The site on guanylate kinase from Planctomycetota posed a problem of mixed chemistry. Nonpolar side chains lay among charged residues and exposed backbone groups, so a binder had to cover the former without leaving the latter short of polar partners. The starting point was an 88-residue helical minibinder. All structures and binding effects described here were computed, and none was tested by experiment.

Target sequence: MTKAKKQQNLIIISGPSGVGKSTICEQVVEKLGAFLSVSSTTRTQSETERQGREYNFLPRAEFEEMIQNNDFLEHAEVFGNYYGTPKEPVDEALAAGRIVILEIDVQGALQVKKIRPQTRTIFILPPRSRDLRDRIDGRGRGENEKTKKWRLETAGREIAAAWQHYDHMVINDDLSQAVQEVIDIINGKLKGQI

Starting binder: MTEEDREFLAHMLGLLRQGIPDERELVEGMKMPFYEMRVRIKWIRMFLDELARDNPGDPDVQSVTRQLAELKAIYERAYREDRRRRGQ

The binder's first helix lay along the target helix bearing Ala160 and Trp163, while its second reached the loop around Pro127 and the strand bearing Met169. Every mutation was made in the binder, and each mutant was compared with the working design, the best found up to that point.

## Positions 39 and 44

The first mutant carried serine in place of Val39, which packed against the target's Met169 and Ile171, and leucine in place of Ile44, which touched its Trp163. In our computational screen, the pair was predicted to weaken binding. Leu44 still met Trp163, but Ser39 only grazed Met169, suggesting that a small polar residue covered this nonpolar patch poorly.

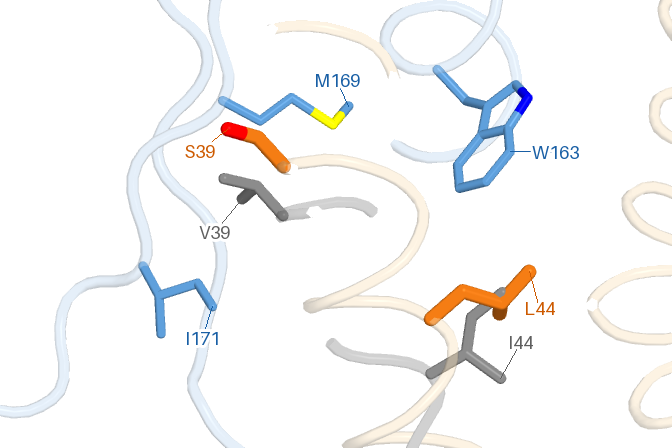
Serine in place of Val39 and leucine in place of Ile44 near Trp163, Met169 and Ile171, with old side chains gray, new ones orange and target residues blue. The close-ups each come from a single predicted structure, whose polar contacts are dashed; the text goes by what most predictions agree on, which may be fewer bonds.

## Positions 44 and 58

Leucine in place of Ile44, beside the target's Trp163, was next paired with asparagine in place of Asp58, a loop residue without lasting target contact. This mutant was expected to bind about as strongly and was not kept. Leu44 preserved the packing and Asn58 stayed clear, which pointed to Ser39 as the earlier liability.

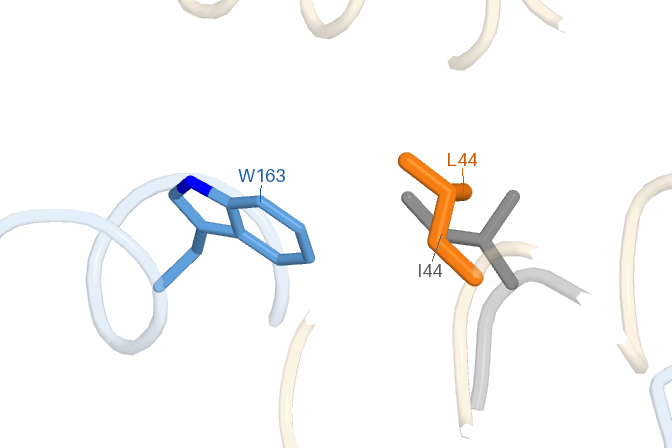
Leucine in place of Ile44 beside the target's Trp163.

## Positions 4 and 15

Serine was put in place of Glu4, near the target's Lys149 and Glu153, and tryptophan in place of Leu15, which touched its Ala160, Trp163 and Gln164. The combination seemed highly unfavorable to predicted binding. Ser4 met Leu152 instead, and Trp15 lost Ala160, perhaps because its ring was too bulky to settle against that helix.

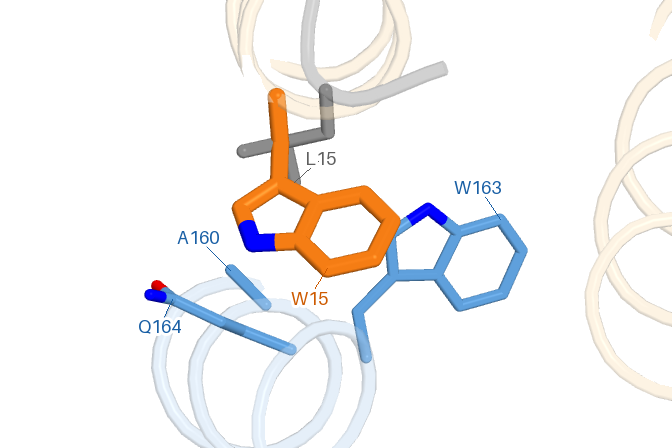
Tryptophan in place of Leu15 with the target's Ala160, Trp163 and Gln164.

## Positions 40 and 50

Phenylalanine went in place of Arg40, which hydrogen-bonded to the target backbone at Trp163 and Tyr166. Tryptophan went in place of Glu50, which bonded to the target's Ser129 and formed a salt bridge with its Arg130. In the models, these mutations appeared to compromise binding severely. No reliable placement emerged, plausibly because neither aromatic residue could reproduce those polar interactions.

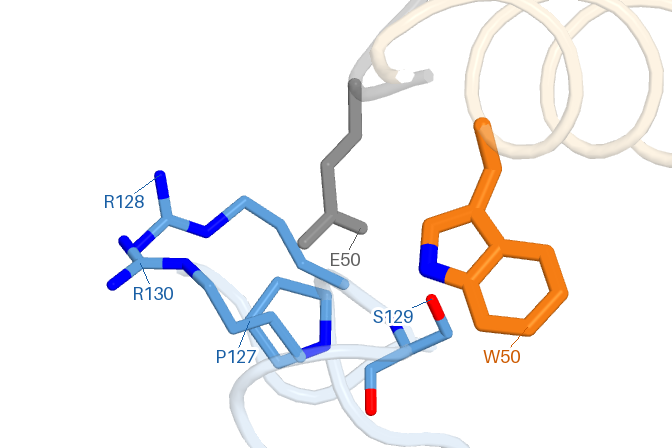
Tryptophan in place of Glu50, overlaid on the earlier pose near target residues Pro127 to Arg130.

## Positions 15 and 36

This mutant had glutamate in place of Leu15, by the target's Ala160, Trp163 and Gln164, and glutamine in place of Glu36, which hydrogen-bonded to its His168 and the Met169 backbone. Swapped into the working design, they greatly impaired modeled binding. Glu15 traded nonpolar packing for a hydrogen bond to Gln164, while Gln36 lost the bond to His168. Either change could have been costly.

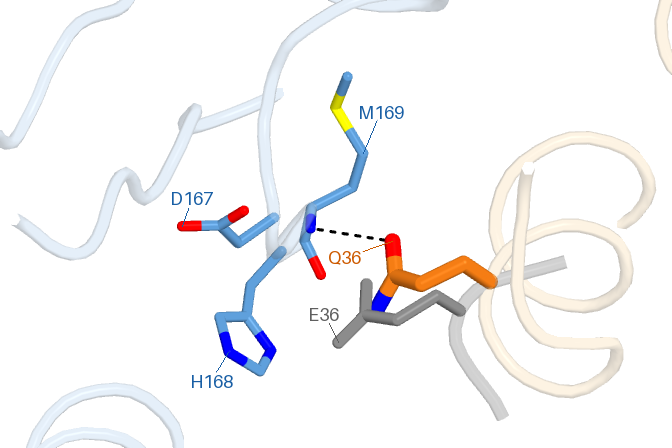
Glutamine in place of Glu36 near the target's Asp167, His168 and Met169.

## Positions 16 and 44

Arginine in place of Leu16 and tryptophan in place of Ile44 altered residues that both rested on the target's Trp163. The screen predicted much weaker binding. The complex could not be modeled with confidence, so charge and crowding around that ring remained only possible causes.

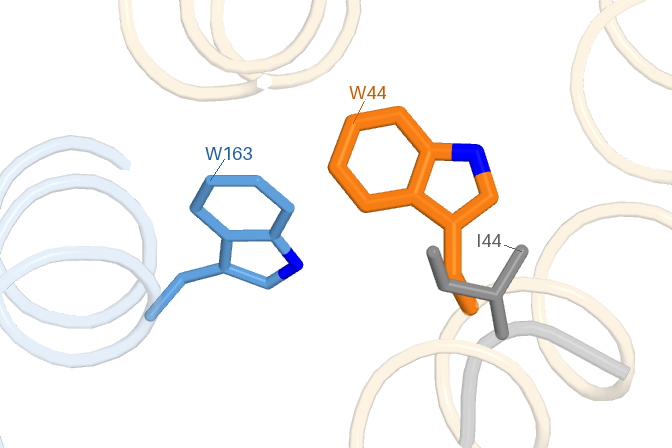
Tryptophan in place of Ile44 beside the target's Trp163.

## Positions 44 and 70

Leucine in place of Ile44, against the target's Trp163, was combined with lysine in place of Glu70, a third-helix residue away from the interface. This mutant was predicted to bind more strongly, and it became the working design. Leu44 kept its contact and Lys70 made none, but the binder's Glu7 gained a salt bridge to the target's Arg157. Since Leu44 had brought no gain earlier, Lys70 may have acted indirectly, though the contacts did not show how.

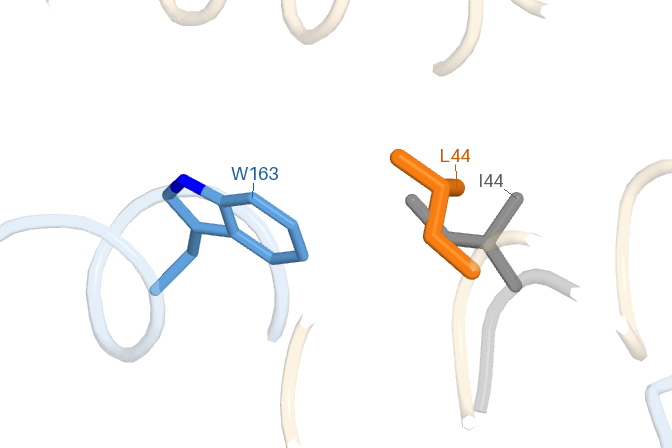
Leucine in place of Ile44 next to the target's Trp163.

## Positions 4 and 44

Isoleucine went in place of Glu4, then touching the target's Lys149, Leu152 and Glu153, and glycine in place of Leu44, on its Trp163. The pair seemed strongly unfavorable to computed binding. Ile4 retained only Leu152, and Gly44 lost Trp163. Glycine probably both left a gap and loosened the helix.

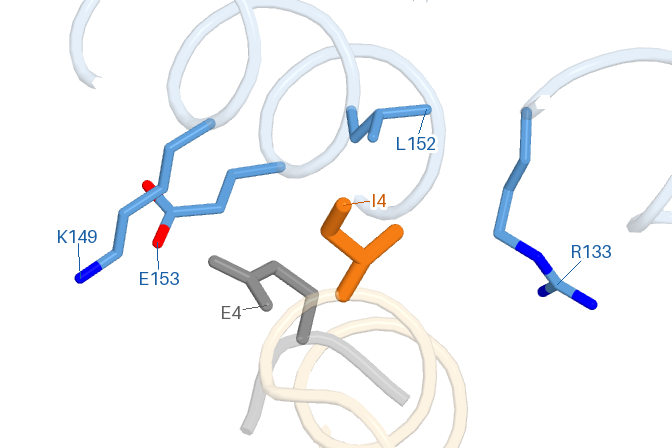
Isoleucine in place of Glu4 near the target's Arg133, Lys149, Leu152 and Glu153.

## Positions 7 and 36

Tyrosine in place of Glu7, the partner of the target's Arg157, accompanied aspartate in place of Glu36, which bonded to its His168 and the Met169 backbone. In the models the pair appeared roughly neutral, and it was not adopted. Tyr7 packed against Arg157, perhaps offsetting the lost salt bridge. Asp36 gave up the backbone bond but held His168, hinting that the carboxylate mattered more than its reach.

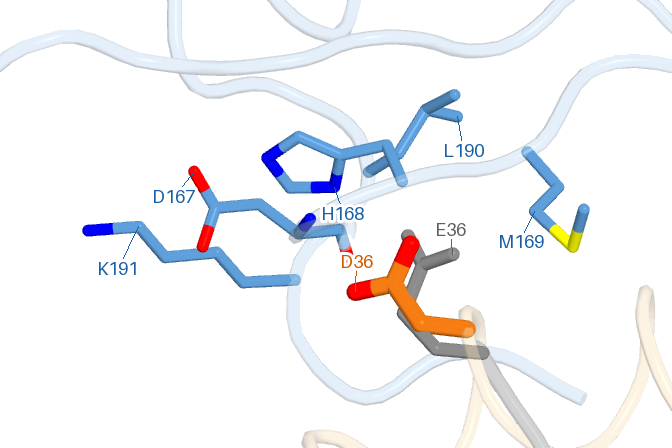
Aspartate in place of Glu36 with the target's Asp167, His168, Met169, Leu190 and Lys191.

## Positions 11 and 19

Phenylalanine went in place of His11, which touched the target's Ala160, and leucine in place of Gly19, which had no stable contact. Together they boosted predicted binding, and both were carried forward. The binder shifted, bringing Phe11 onto Leu152 and Gly156, while Leu19 packed on Ala160 and Trp163 and bonded to the latter through its backbone. Fuller nonpolar coverage of the target helix was the likely benefit.

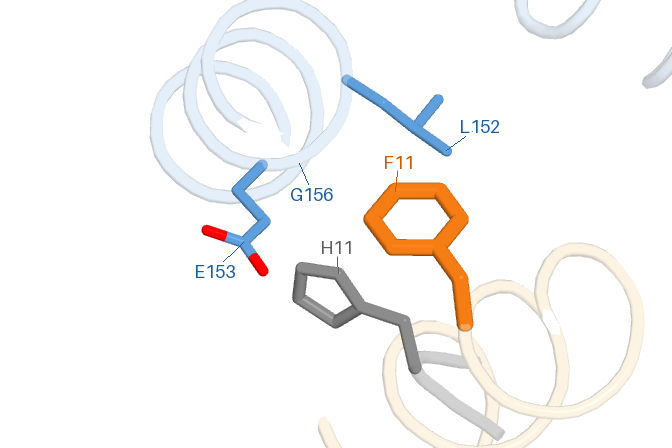
Phenylalanine in place of His11 near the target's Leu152, Glu153 and Gly156, with the old binder overlaid on the new pose.

## Positions 42 and 44

The next mutant had glycine in place of Lys42, which lay against the target's Ile171, and glutamate in place of Leu44, on its Trp163. Our screen predicted a large loss of binding. No dependable pose resulted; removing a packing side chain and putting charge against an aromatic ring may both have contributed.

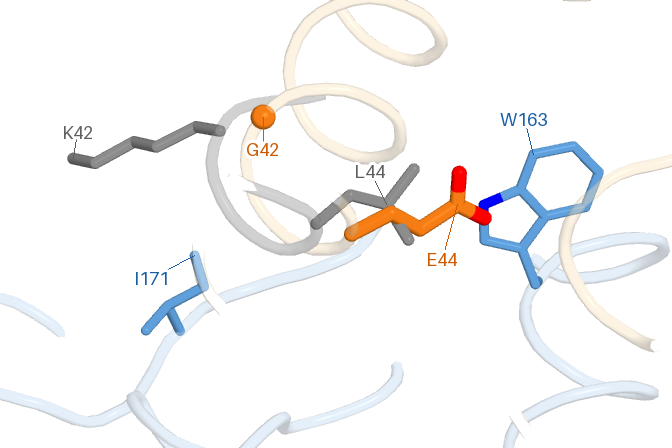
Glycine in place of Lys42 and glutamate in place of Leu44 near the target's Ile171 and Trp163.

## Positions 4 and 50

Aspartate was introduced in place of both Glu4, now near the target's Glu145, and Glu50, which packed on its Arg128 and Ser129 and hydrogen-bonded to the latter. The mutant was predicted to bind less strongly. Asp4 sat against the like-charged Glu153, and Asp50 bonded to the Ser129 backbone but no longer its side chain, apparently for lack of reach.

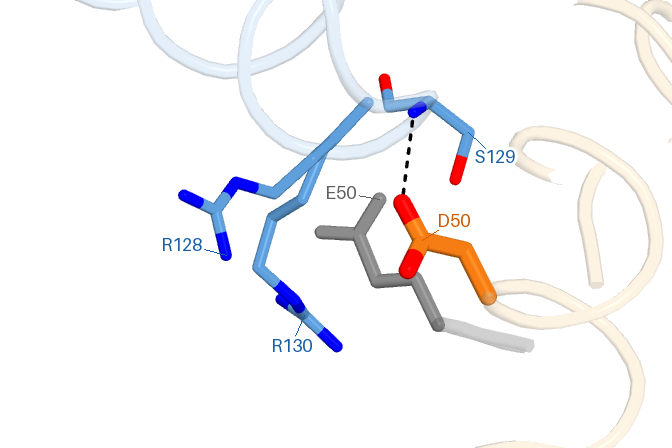
Aspartate in place of Glu50 near the target's Arg128, Ser129 and Arg130.

## Positions 18 and 40

Leucine in place of Gln18, which brushed the target's Ala160, came with isoleucine in place of Arg40, which packed on its Trp163 and Met169 and bonded to the Trp163 backbone. They seemed very unfavorable to modeled binding. Leu18 packed on Ala160, and Ile40 kept the packing but lost the hydrogen bond. As with phenylalanine, nonpolar bulk at position 40 apparently could not replace arginine's donor groups.

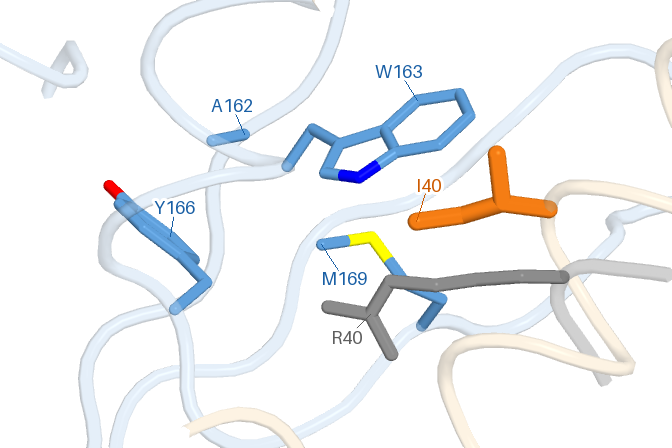
Isoleucine in place of Arg40 among the target's Ala162, Trp163, Tyr166 and Met169.

## Positions 36 and 46

Phenylalanine was put in place of Glu36, bonded to the target's His168 and Met169, and isoleucine in place of Met46, packed on its Pro127 and Ile171. The pair appeared to compromise predicted binding. The pose shifted, Phe36 touched His168 without hydrogen bonding, and the shorter, branched Ile46 scarcely reached its partners. Both losses may have mattered.

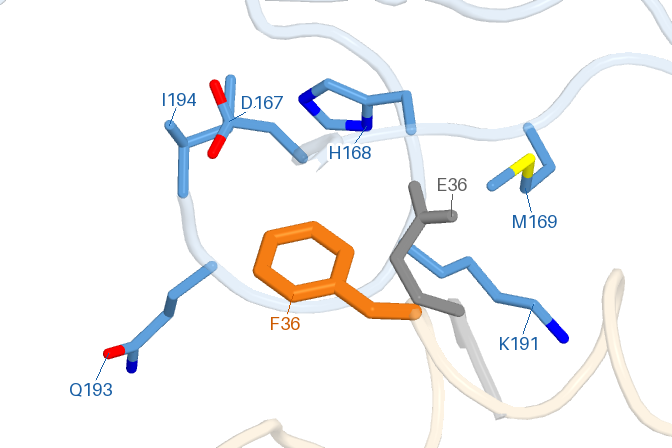
Phenylalanine in place of Glu36 near the target's Asp167, His168, Met169, Lys191, Gln193 and Ile194.

## Positions 11 and 44

Asparagine in place of Phe11, on the target's Leu152 and Gly156, was paired with alanine in place of Leu44, on its Trp163. Swapped into the working design, they impaired computed binding. Asn11 made no lasting contact and Ala44 only skimmed Trp163, so both were probably too small to cover these surfaces.

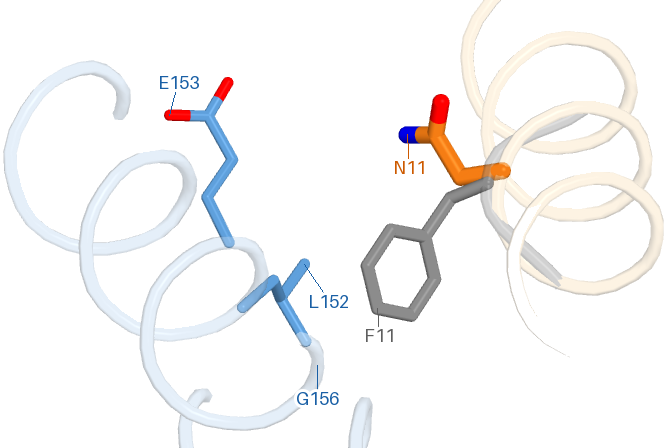
Asparagine in place of Phe11 near the target's Leu152, Glu153 and Gly156.

## Positions 23 and 67

Leucine in place of Glu23 and glutamate in place of Gln67 changed residues with no steady target contact. In the screen, the pair was predicted to strengthen binding, and both were kept. Leu23 packed on the target's Trp163, and the binder's Asp22 gained a hydrogen bond to the target's Gln164. Glu67 stayed off the interface, making the extended first-helix contact the likelier, though unproven, cause.

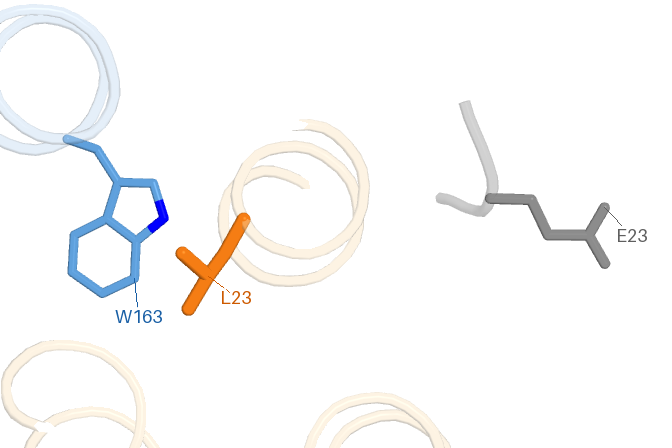
Leucine in place of Glu23 beside the target's Trp163, with the old binder overlaid on the new pose.

## What the predictions favored

That mutant was the best overall, with a confidently modeled interface and far stronger predicted binding than the start. It carried Phe11, Leu19, Leu23, Leu44, Glu67 and Lys70.

Final binder: MTEEDREFLAFMLGLLRQLIPDLRELVEGMKMPFYEMRVRIKWLRMFLDELARDNPGDPDVQSVTRELAKLKAIYERAYREDRRRRGQ

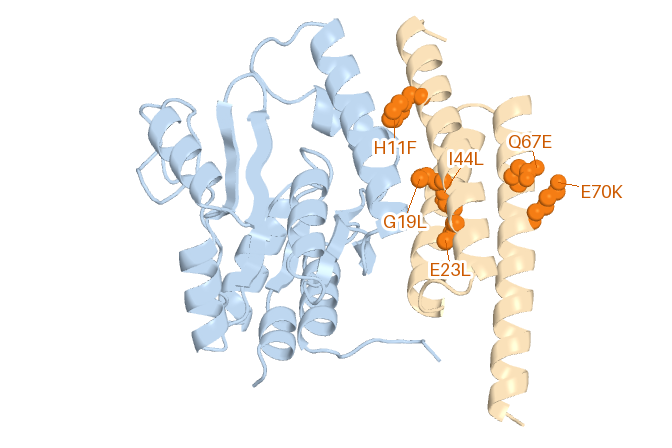
The final complex, with the target pale blue, the binder pale orange and side chains differing from the start as orange spheres.

Although paired mutations left individual contributions uncertain, the predictions favored surrounding the target's Trp163 with medium-sized aliphatic residues at binder positions 19, 23 and 44, alongside the unchanged Trp43. They also favored an aromatic ring at 11 over the target's Leu152 and Gly156, leucine at 15, and nonpolar packing from Val39 and Met46 against its Ile171.

The preferred polar groups on the binder were arginine at 40 for the target backbone, a carboxylate at 36 for the target's His168, and a full-length glutamate at 50 for its Ser129. The models argued against exchanging these for nonpolar residues, shrinking the packing side chains, or placing charge or tryptophan at positions 15 and 44.